# Nanobody substitutions against an Enterocloster clostridioformis protein

The target is the large polyvalent protein associated domain-containing protein of Enterocloster clostridioformis, possibly just one domain of it.

Target sequence: MNDLTLVLPVAIGGRIWDIDFPEMSALVMGYRIGRMMGEDDADYEESYEDGELYIQYTIGGVESSSPVSSIGESLFLTKDELIQAVLQN

Starting nanobody, numbered sequentially: QVQLVESGGGLVQPGGSLRLSCAASGFTISKTVFYWVRQAPGKGPEWLSHMGIRRGITKYTDSVKGRFTISRDNAKNTLYLQMNSLKPDDTAVYYCVAFNVVLGDKYYWGQGTQVTVSS

In silico complex, binder last:
Amino acid sequence: MNDLTLVLPVAIGGRIWDIDFPEMSALVMGYRIGRMMGEDDADYEESYEDGELYIQYTIGGVESSSPVSSIGESLFLTKDELIQAVLQN
Amino acid sequence: QVQLVESGGGLVQPGGSLRLSCAASGFTISKTVFYWVRQAPGKGPEWLSHMGIRRGITKYTDSVKGRFTISRDNAKNTLYLQMNSLKPDDTAVYYCVAFNVVLGDKYYWGQGTQVTVSS
């Protein structure tokens, strides 16, 4: 029986930067993985993929969730990387 | 020099509509986070809406939800606030507010435009 291994890119309690809320870093609260169990297909968001790892974070008390694949696109590990992404945008 | 100039305010009857514009110069709005903020006499500022760089409109306050819509036109370097079903309580000075990490860690404010809703 093989174990599943997940690599968490940011420690819970660590900080991450969201390009849409650049005034402050976000606090990483946890991670979510699993199948999406929508109540209605019409309400199902395209951004959720079955089995994809989601990072959950808060910015000034506002909760947000993004796939880990967003790191490098809309989420950044450092402020310098955020600034470079804005310069390139 | 960074500048934000609001326009489109005026006097309107209850139930009417207005479209506010915010013309930006000295920077590109596609790289900038925006807010609309209003301040009514005797009240503190109310942050009405947020528009992110990756088109993440995240929130409207409850008082304007369903009636106001923030949008942008990158070709015209202009941000908009469409205001429908206006009420006397919407009477305020409306400000366009920008934040861009490349320009520094501070907010840039326009001069404001007056909206008056009365019979």
């Amino acid at each position: 029986m093989n174990d599943l291994t997940l690599v968490l890119p940011v420690a819970i309690g660590g900080r991450i930067w969201d390009i849409d809320f650049p005034e402050m870093s976000a606090l990483v609260m946890g991670y979510r993985i699993g199948r999406m169990m929508g109540e209605d297909d019409a309400d199902y968001e395209e951004s959720y993929e079955d089995g994809e790892l989601y990072i959950q974070y808060t910015i000034g008390g506002v909760e947000s969730s993004s796939p880990v694949s967003s790191i490098g696109e809309s989420l950044f590990l450092t402020k310098d990387e955020l600034i470079q992404a804005v310069l390139q945008n | 020099q960074v500048q934000l100039v609001e326009s489109g305010g005026g006097l309107v009857q209850p139930g009417g509509s207005l479209r506010l514009s915010c013309a930006a110069s000295g920077f590109t709005i596609s790289k900038t986070v925006f807010y609309w903020v209003r301040q009514a006499p005797g009240k503190g500022p109310e942050w009405l809406s947020h528009m992110g760089i990756r088109r993440g409109i995240t929130k409207y306050t409850d008082s304007v939800k369903g009636r106001f819509t923030i949008s942008r036109d990158n070709a015209k370097n202009t941000l908009y606030l469409q205001m429908n079903s206006l009420k006397p309580d919407d009477t305020a000075v409306y400000y366009c507010v920008a934040f861009n990490v490349v320009l520094g860690d501070k907010y840039y404010w326009g001069q404001g435009t007056q909206v008056t809703v009365s019979s």

All structures and binding outcomes here are computed predictions, not measurements.

1. The first round tries Y35V+I53F. Binder Y35 hydrogen-bonds to target E23, and the I53 backbone to target D20. The variant is predicted to bind about as well as the starting sequence, which remains the working design. V35 loses the E23 bond, while F53 keeps the backbone bond and packs against target I19, so a loss and a gain may cancel.

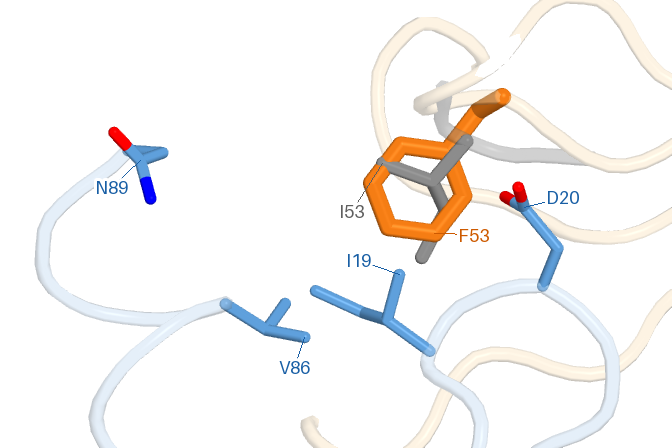
I53F near target I19, D20, V86 and N89, with the old side chain gray, the new one orange and target residues blue. The close-ups each come from a single predicted structure, whose polar contacts are dashed; the text counts only contacts that most of the models share.

2. H50V replaces a CDR2 histidine that bonds to the target's D20 backbone and lies against its F21. According to the prediction, this variant binds far worse than the working design. Valine only grazes F21, probably because it is too short, and its side chain cannot hydrogen-bond.

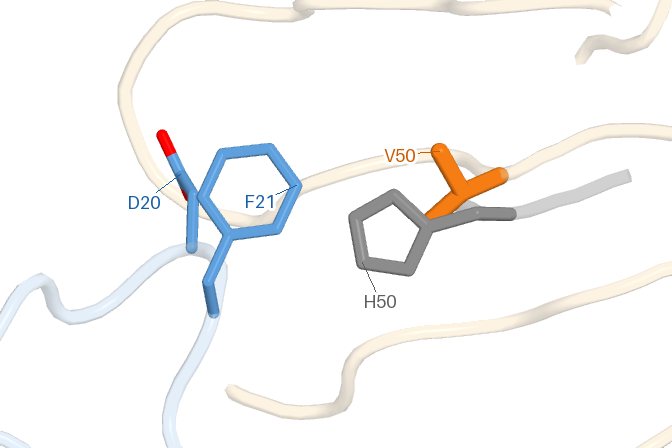
H50V with target D20 and F21.

3. V101K+Y107K alters CDR3, where V101 sits against target P22, I83 and V86, and Y107 packs against and bonds to target E23. Predicted affinity falls sharply. The model cannot place this variant reliably, so its contacts are unknown. A lysine charge among those nonpolar residues is a plausible cause, though Y107K may contribute.

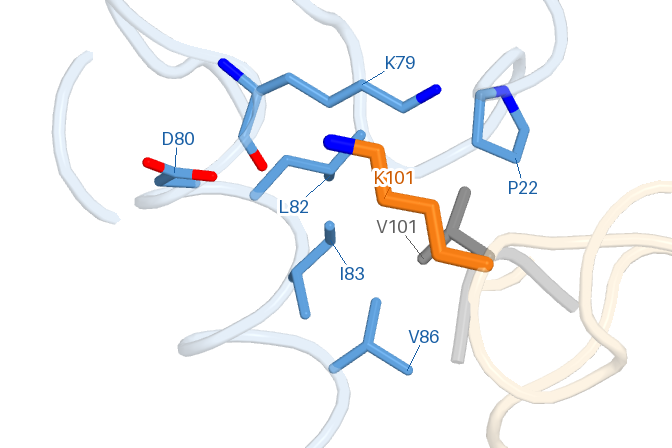
V101K overlaid on the earlier design's pose, with target P22, K79, I83 and V86 among its neighbors.

4. Next comes S30R+D105Y. The S30 backbone bonds to target N89, and D105 forms a salt bridge with target K79. Set against the working design, this is a weaker predicted binder. R30 hardly reaches N89, while Y105 packs against target E23 and K79 and bonds to the backbone of P22 and E23. These contacts apparently do not repay the lost salt bridge and N89 bond.

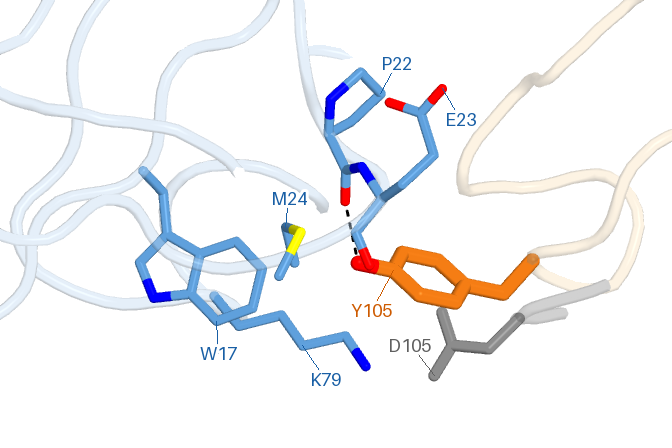
D105Y with target W17, P22, E23, M24 and K79.

5. Y107N takes the tyrosine that packs against and bonds to target E23 on its own. The model has this variant binding worse than the working design. Asparagine scarcely contacts E23, which suggests that polarity is not enough without the ring's reach and surface.

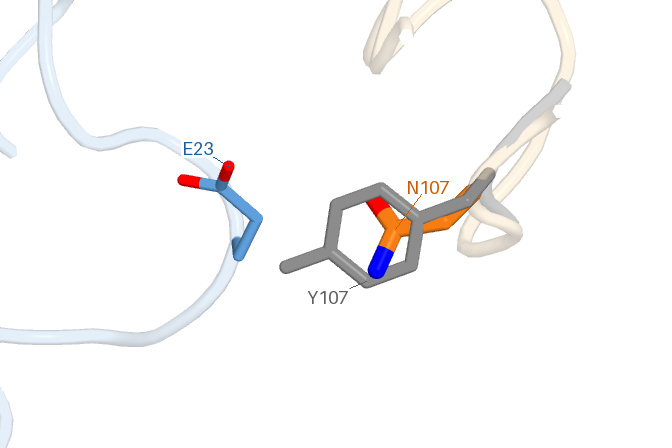
Y107N beside target E23.

6. Y35R changes the other tyrosine bonded to target E23. The substitution weakens predicted affinity, even though R35 forms a salt bridge with E23. Since valine was tolerated here alongside I53F, the trouble may be accommodating a long, charged side chain more than losing tyrosine.

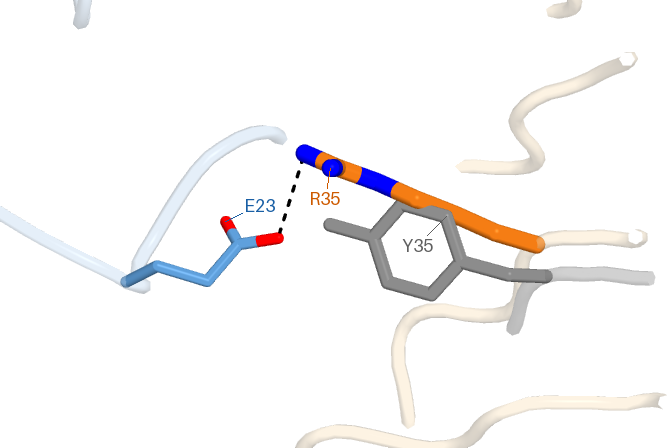
Y35R beside target E23.

7. In F34L+N100D, binder F34 has no stable target contact and N100 just brushes target V86. The variant is a stronger predicted binder and becomes the working design, carrying both substitutions forward. Neither new residue holds a contact. Binder R55 gains a bond to target S74, but some packing is lost elsewhere, so the contacts do not explain the gain. An effect on loop shape is possible, and neither substitution can be credited alone.

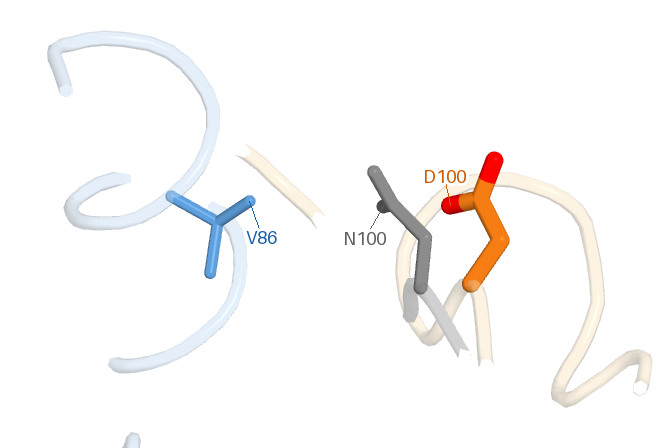
N100D with target V86.

8. I53R+F99R replaces two nonpolar residues. I53 now packs against target I19 as well as bonding to D20 through its backbone, and F99 lies against target P22 and E23. Binding is predicted to be far worse than for the working design. No trustworthy pose emerges. The nearby target acids might seem to invite arginine, but these sites probably need nonpolar packing more.

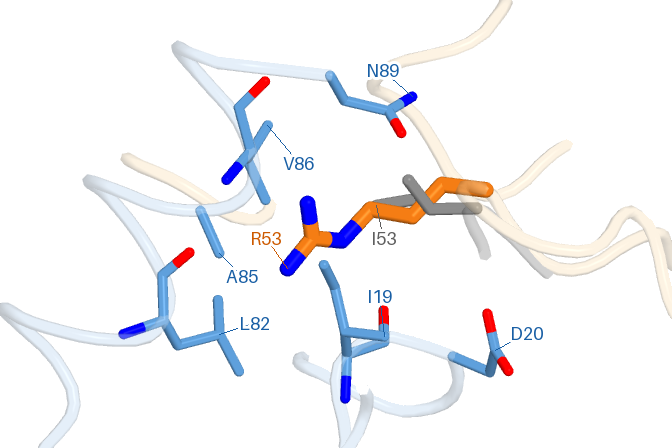
I53R overlaid on the earlier design's pose, near target I19, D20, V86 and N89.

9. R54K+F99K changes F99 again, along with R54, which packs against target I19 and hydrogen-bonds to D20, N89 and the E73 backbone. The pair greatly weakens predicted affinity, and again the pose is uncertain. Lysine keeps arginine's charge but lacks its broad hydrogen-bonding group, and at 99 it removes the ring. Either could be responsible.

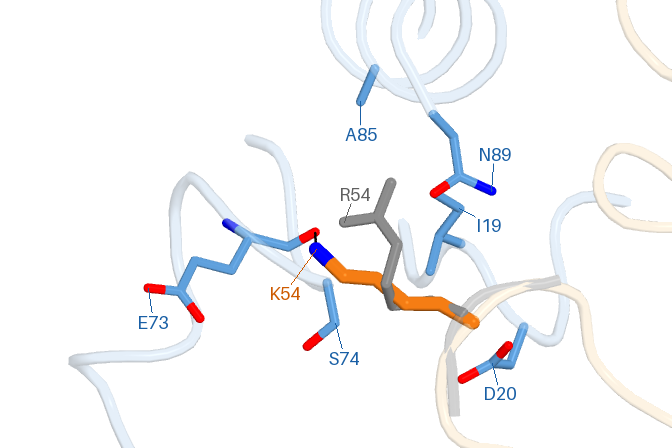
R54K with target I19, D20, E73, S74, A85 and N89.

10. T28S trims a CDR1 threonine that makes no lasting target contact. The variant is an equivalent binder in the model, and the working design keeps T28. Serine makes no contact either, and despite small shifts elsewhere, this conservative change seems to matter little.

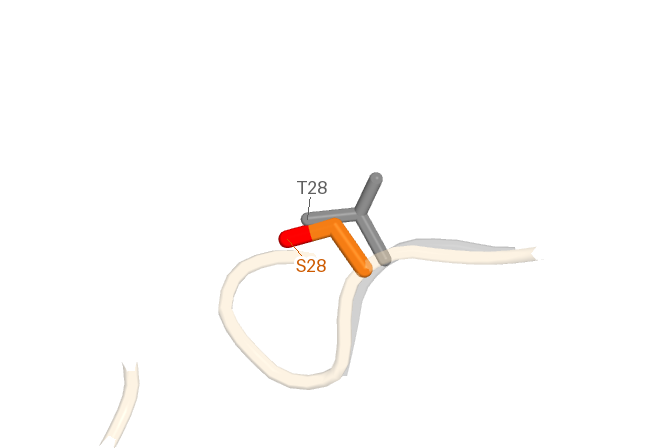
T28S, with no target residue close enough to draw.

11. R54Y+V101I changes the arginine linking target I19, D20, E73 and N89, and the valine now resting on target P22 and L82. The prediction is much worse binding than the working design. Y54 packs against target I19, E73 and S74 but loses the bonds to E73 and N89. I101 adds contact with target K79 and I83. Lost hydrogen bonds, crowding at 101, or both may outweigh the extra packing.

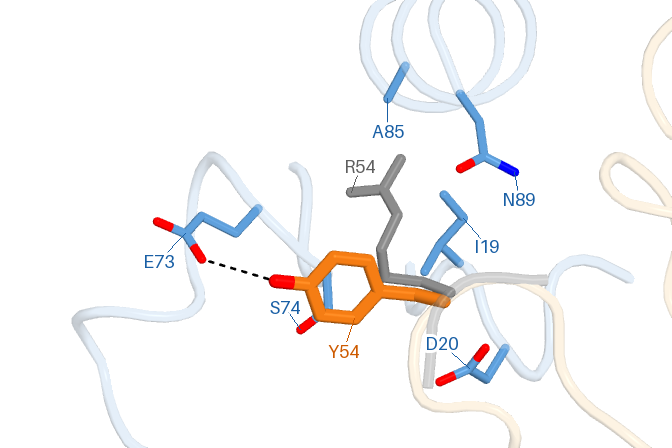
R54Y with target I19, D20, E73, S74, A85 and N89.

12. F99H alone swaps the ring lying against target P22 and E23. Predicted affinity drops steeply. Histidine keeps the E23 contact but loses P22, and a smaller, more polar ring is probably a poorer partner for proline.

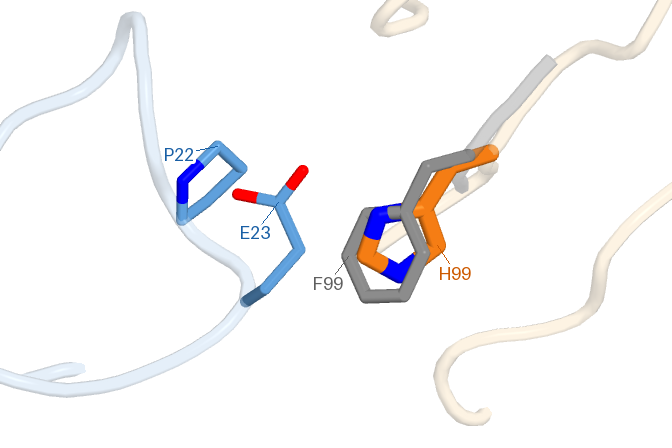
F99H with target P22 and E23.

13. T32V+F99H repeats that substitution and adds one at binder T32, which has no persistent target contact. This is a weaker predicted binder than the working design, though less severely so than F99H alone. V32 stays off the target, but H99 now touches both P22 and E23. T32V may compensate indirectly, yet even with those contacts histidine seems not to match phenylalanine.

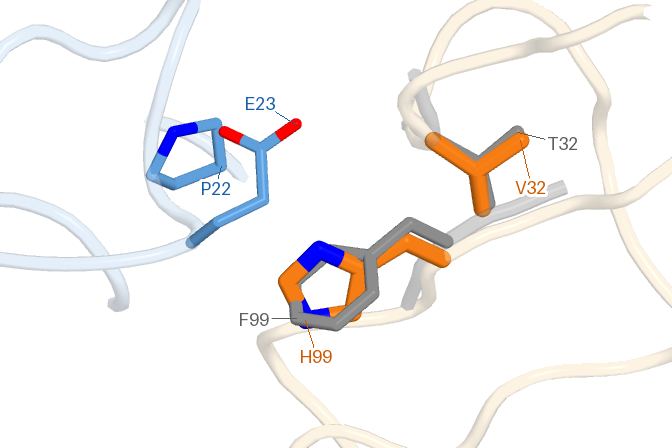
F99H and T32V with target P22 and E23.

14. L103E changes a CDR3 leucine that holds no contact with the target. According to the prediction, the variant binds better, and it becomes the working design. E103 makes no stable contact either. Binder H50 trades its bond to the target's D20 backbone for one to E23, V33 packs against target E23, and R54 gains a bond to the target's A85 backbone, while R55 loses its S74 bond. The benefit looks indirect, and its cause is unclear.

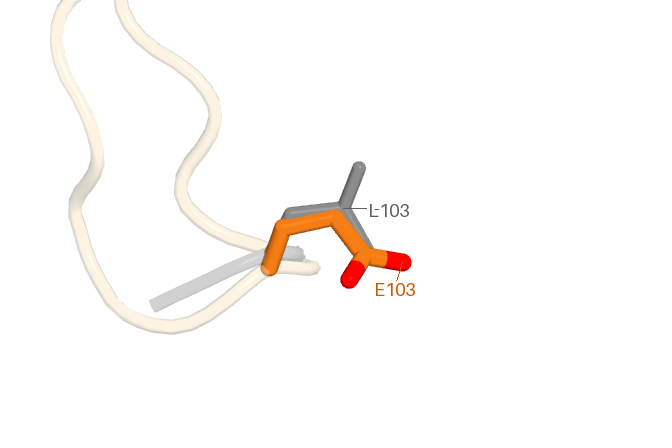
L103E, with no target residue near enough to show.

15. V101M+V102W enlarges both valines facing the target's helix: V101 touches P22 and L82, and V102 touches I83, V86 and L87. The pair markedly weakens predicted affinity. M101 adds target I83 and V86, W102 loses I83, and binder H50 and R54 lose their bonds to E23 and N89. Added bulk probably shifts the binder out of its fit.

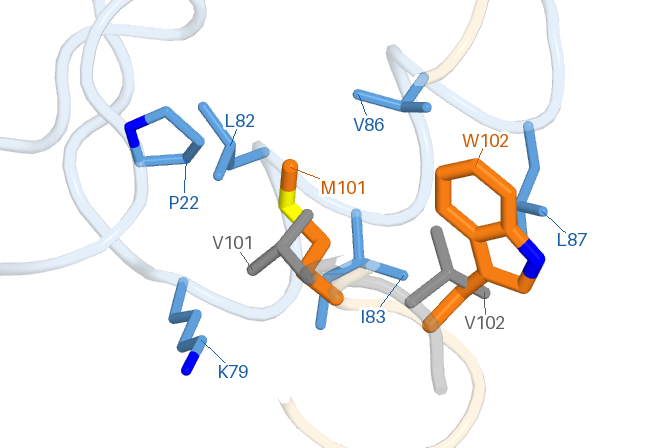
V101M and V102W with target P22, K79, L82, I83, V86 and L87.

16. In G52R+R54H, binder G52 only skims target D20, while R54 touches target I19 and bonds to D20, E73, A85 and N89. The variant is a far weaker predicted binder than the working design. R52 contacts target D20 and F21 and forms a salt bridge with E23, but binder H50 loses F21 and E23, as though displaced. H54 keeps only I19 and D20. Crowding and the shorter side chain at 54 could both contribute.

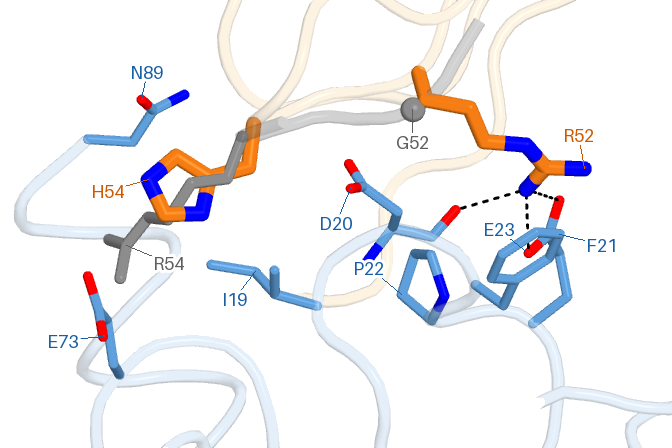
R54H and G52R with target I19, D20, F21, P22, E23, E73 and N89.

17. D105R reverses the charge of the aspartate paired with target K79. The model has it binding far worse than the working design. R105 puts a positive charge beside K79, so repulsion likely replaces attraction. This fits the milder loss when a variant carried neutral tyrosine here.

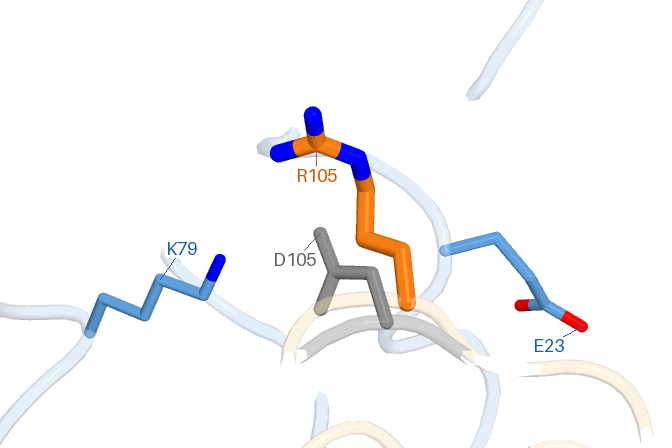
D105R with target E23 and K79.

The best design overall carries F34L+N100D+L103E. It has a confidently modelled interface and is predicted to bind far better than the start, although none of the three new residues holds a target contact.

Final sequence: QVQLVESGGGLVQPGGSLRLSCAASGFTISKTVLYWVRQAPGKGPEWLSHMGIRRGITKYTDSVKGRFTISRDNAKNTLYLQMNSLKPDDTAVYYCVAFDVVEGDKYYWGQGTQVTVSS

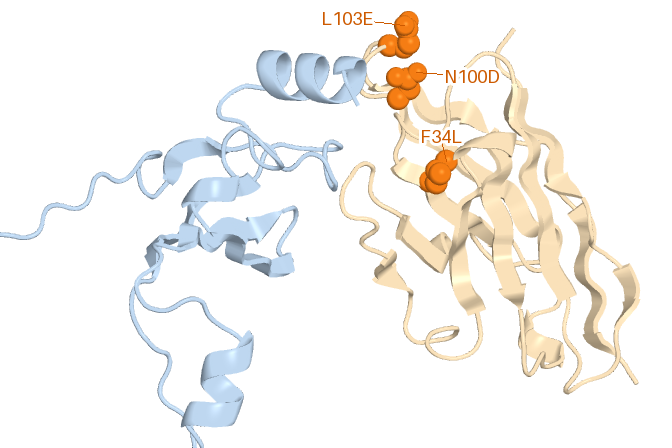
The final complex, with the target pale blue, the binder pale orange and the side chains that differ from the start as orange spheres.

Against the target's D18–E23 loop, the predictions favor phenylalanine at binder position 99, over P22 and E23, and histidine at 50, reaching F21 and E23. They favor arginine at 54, tying that loop to target E73, A85 and N89, though 54 was only changed in pairs. Binder R55 adds salt bridges to target D18 and D20, and nonpolar I53 covers I19. Tyrosine is preferred to arginine at 35 and to asparagine at 107, although Y107's bond to E23 is absent from the final model. Against the target's helix, the predictions favor compact valines at 101 and 102, again judged from paired changes, and an acid at 105 opposite K79.

The predictions disfavor extra bulk at the helix and new positive charges at the interface: despite the target's acidic loop, every variant introducing arginine or lysine fared worse. The predicted gains came from keeping the contacting side chains and changing residues just outside the interface.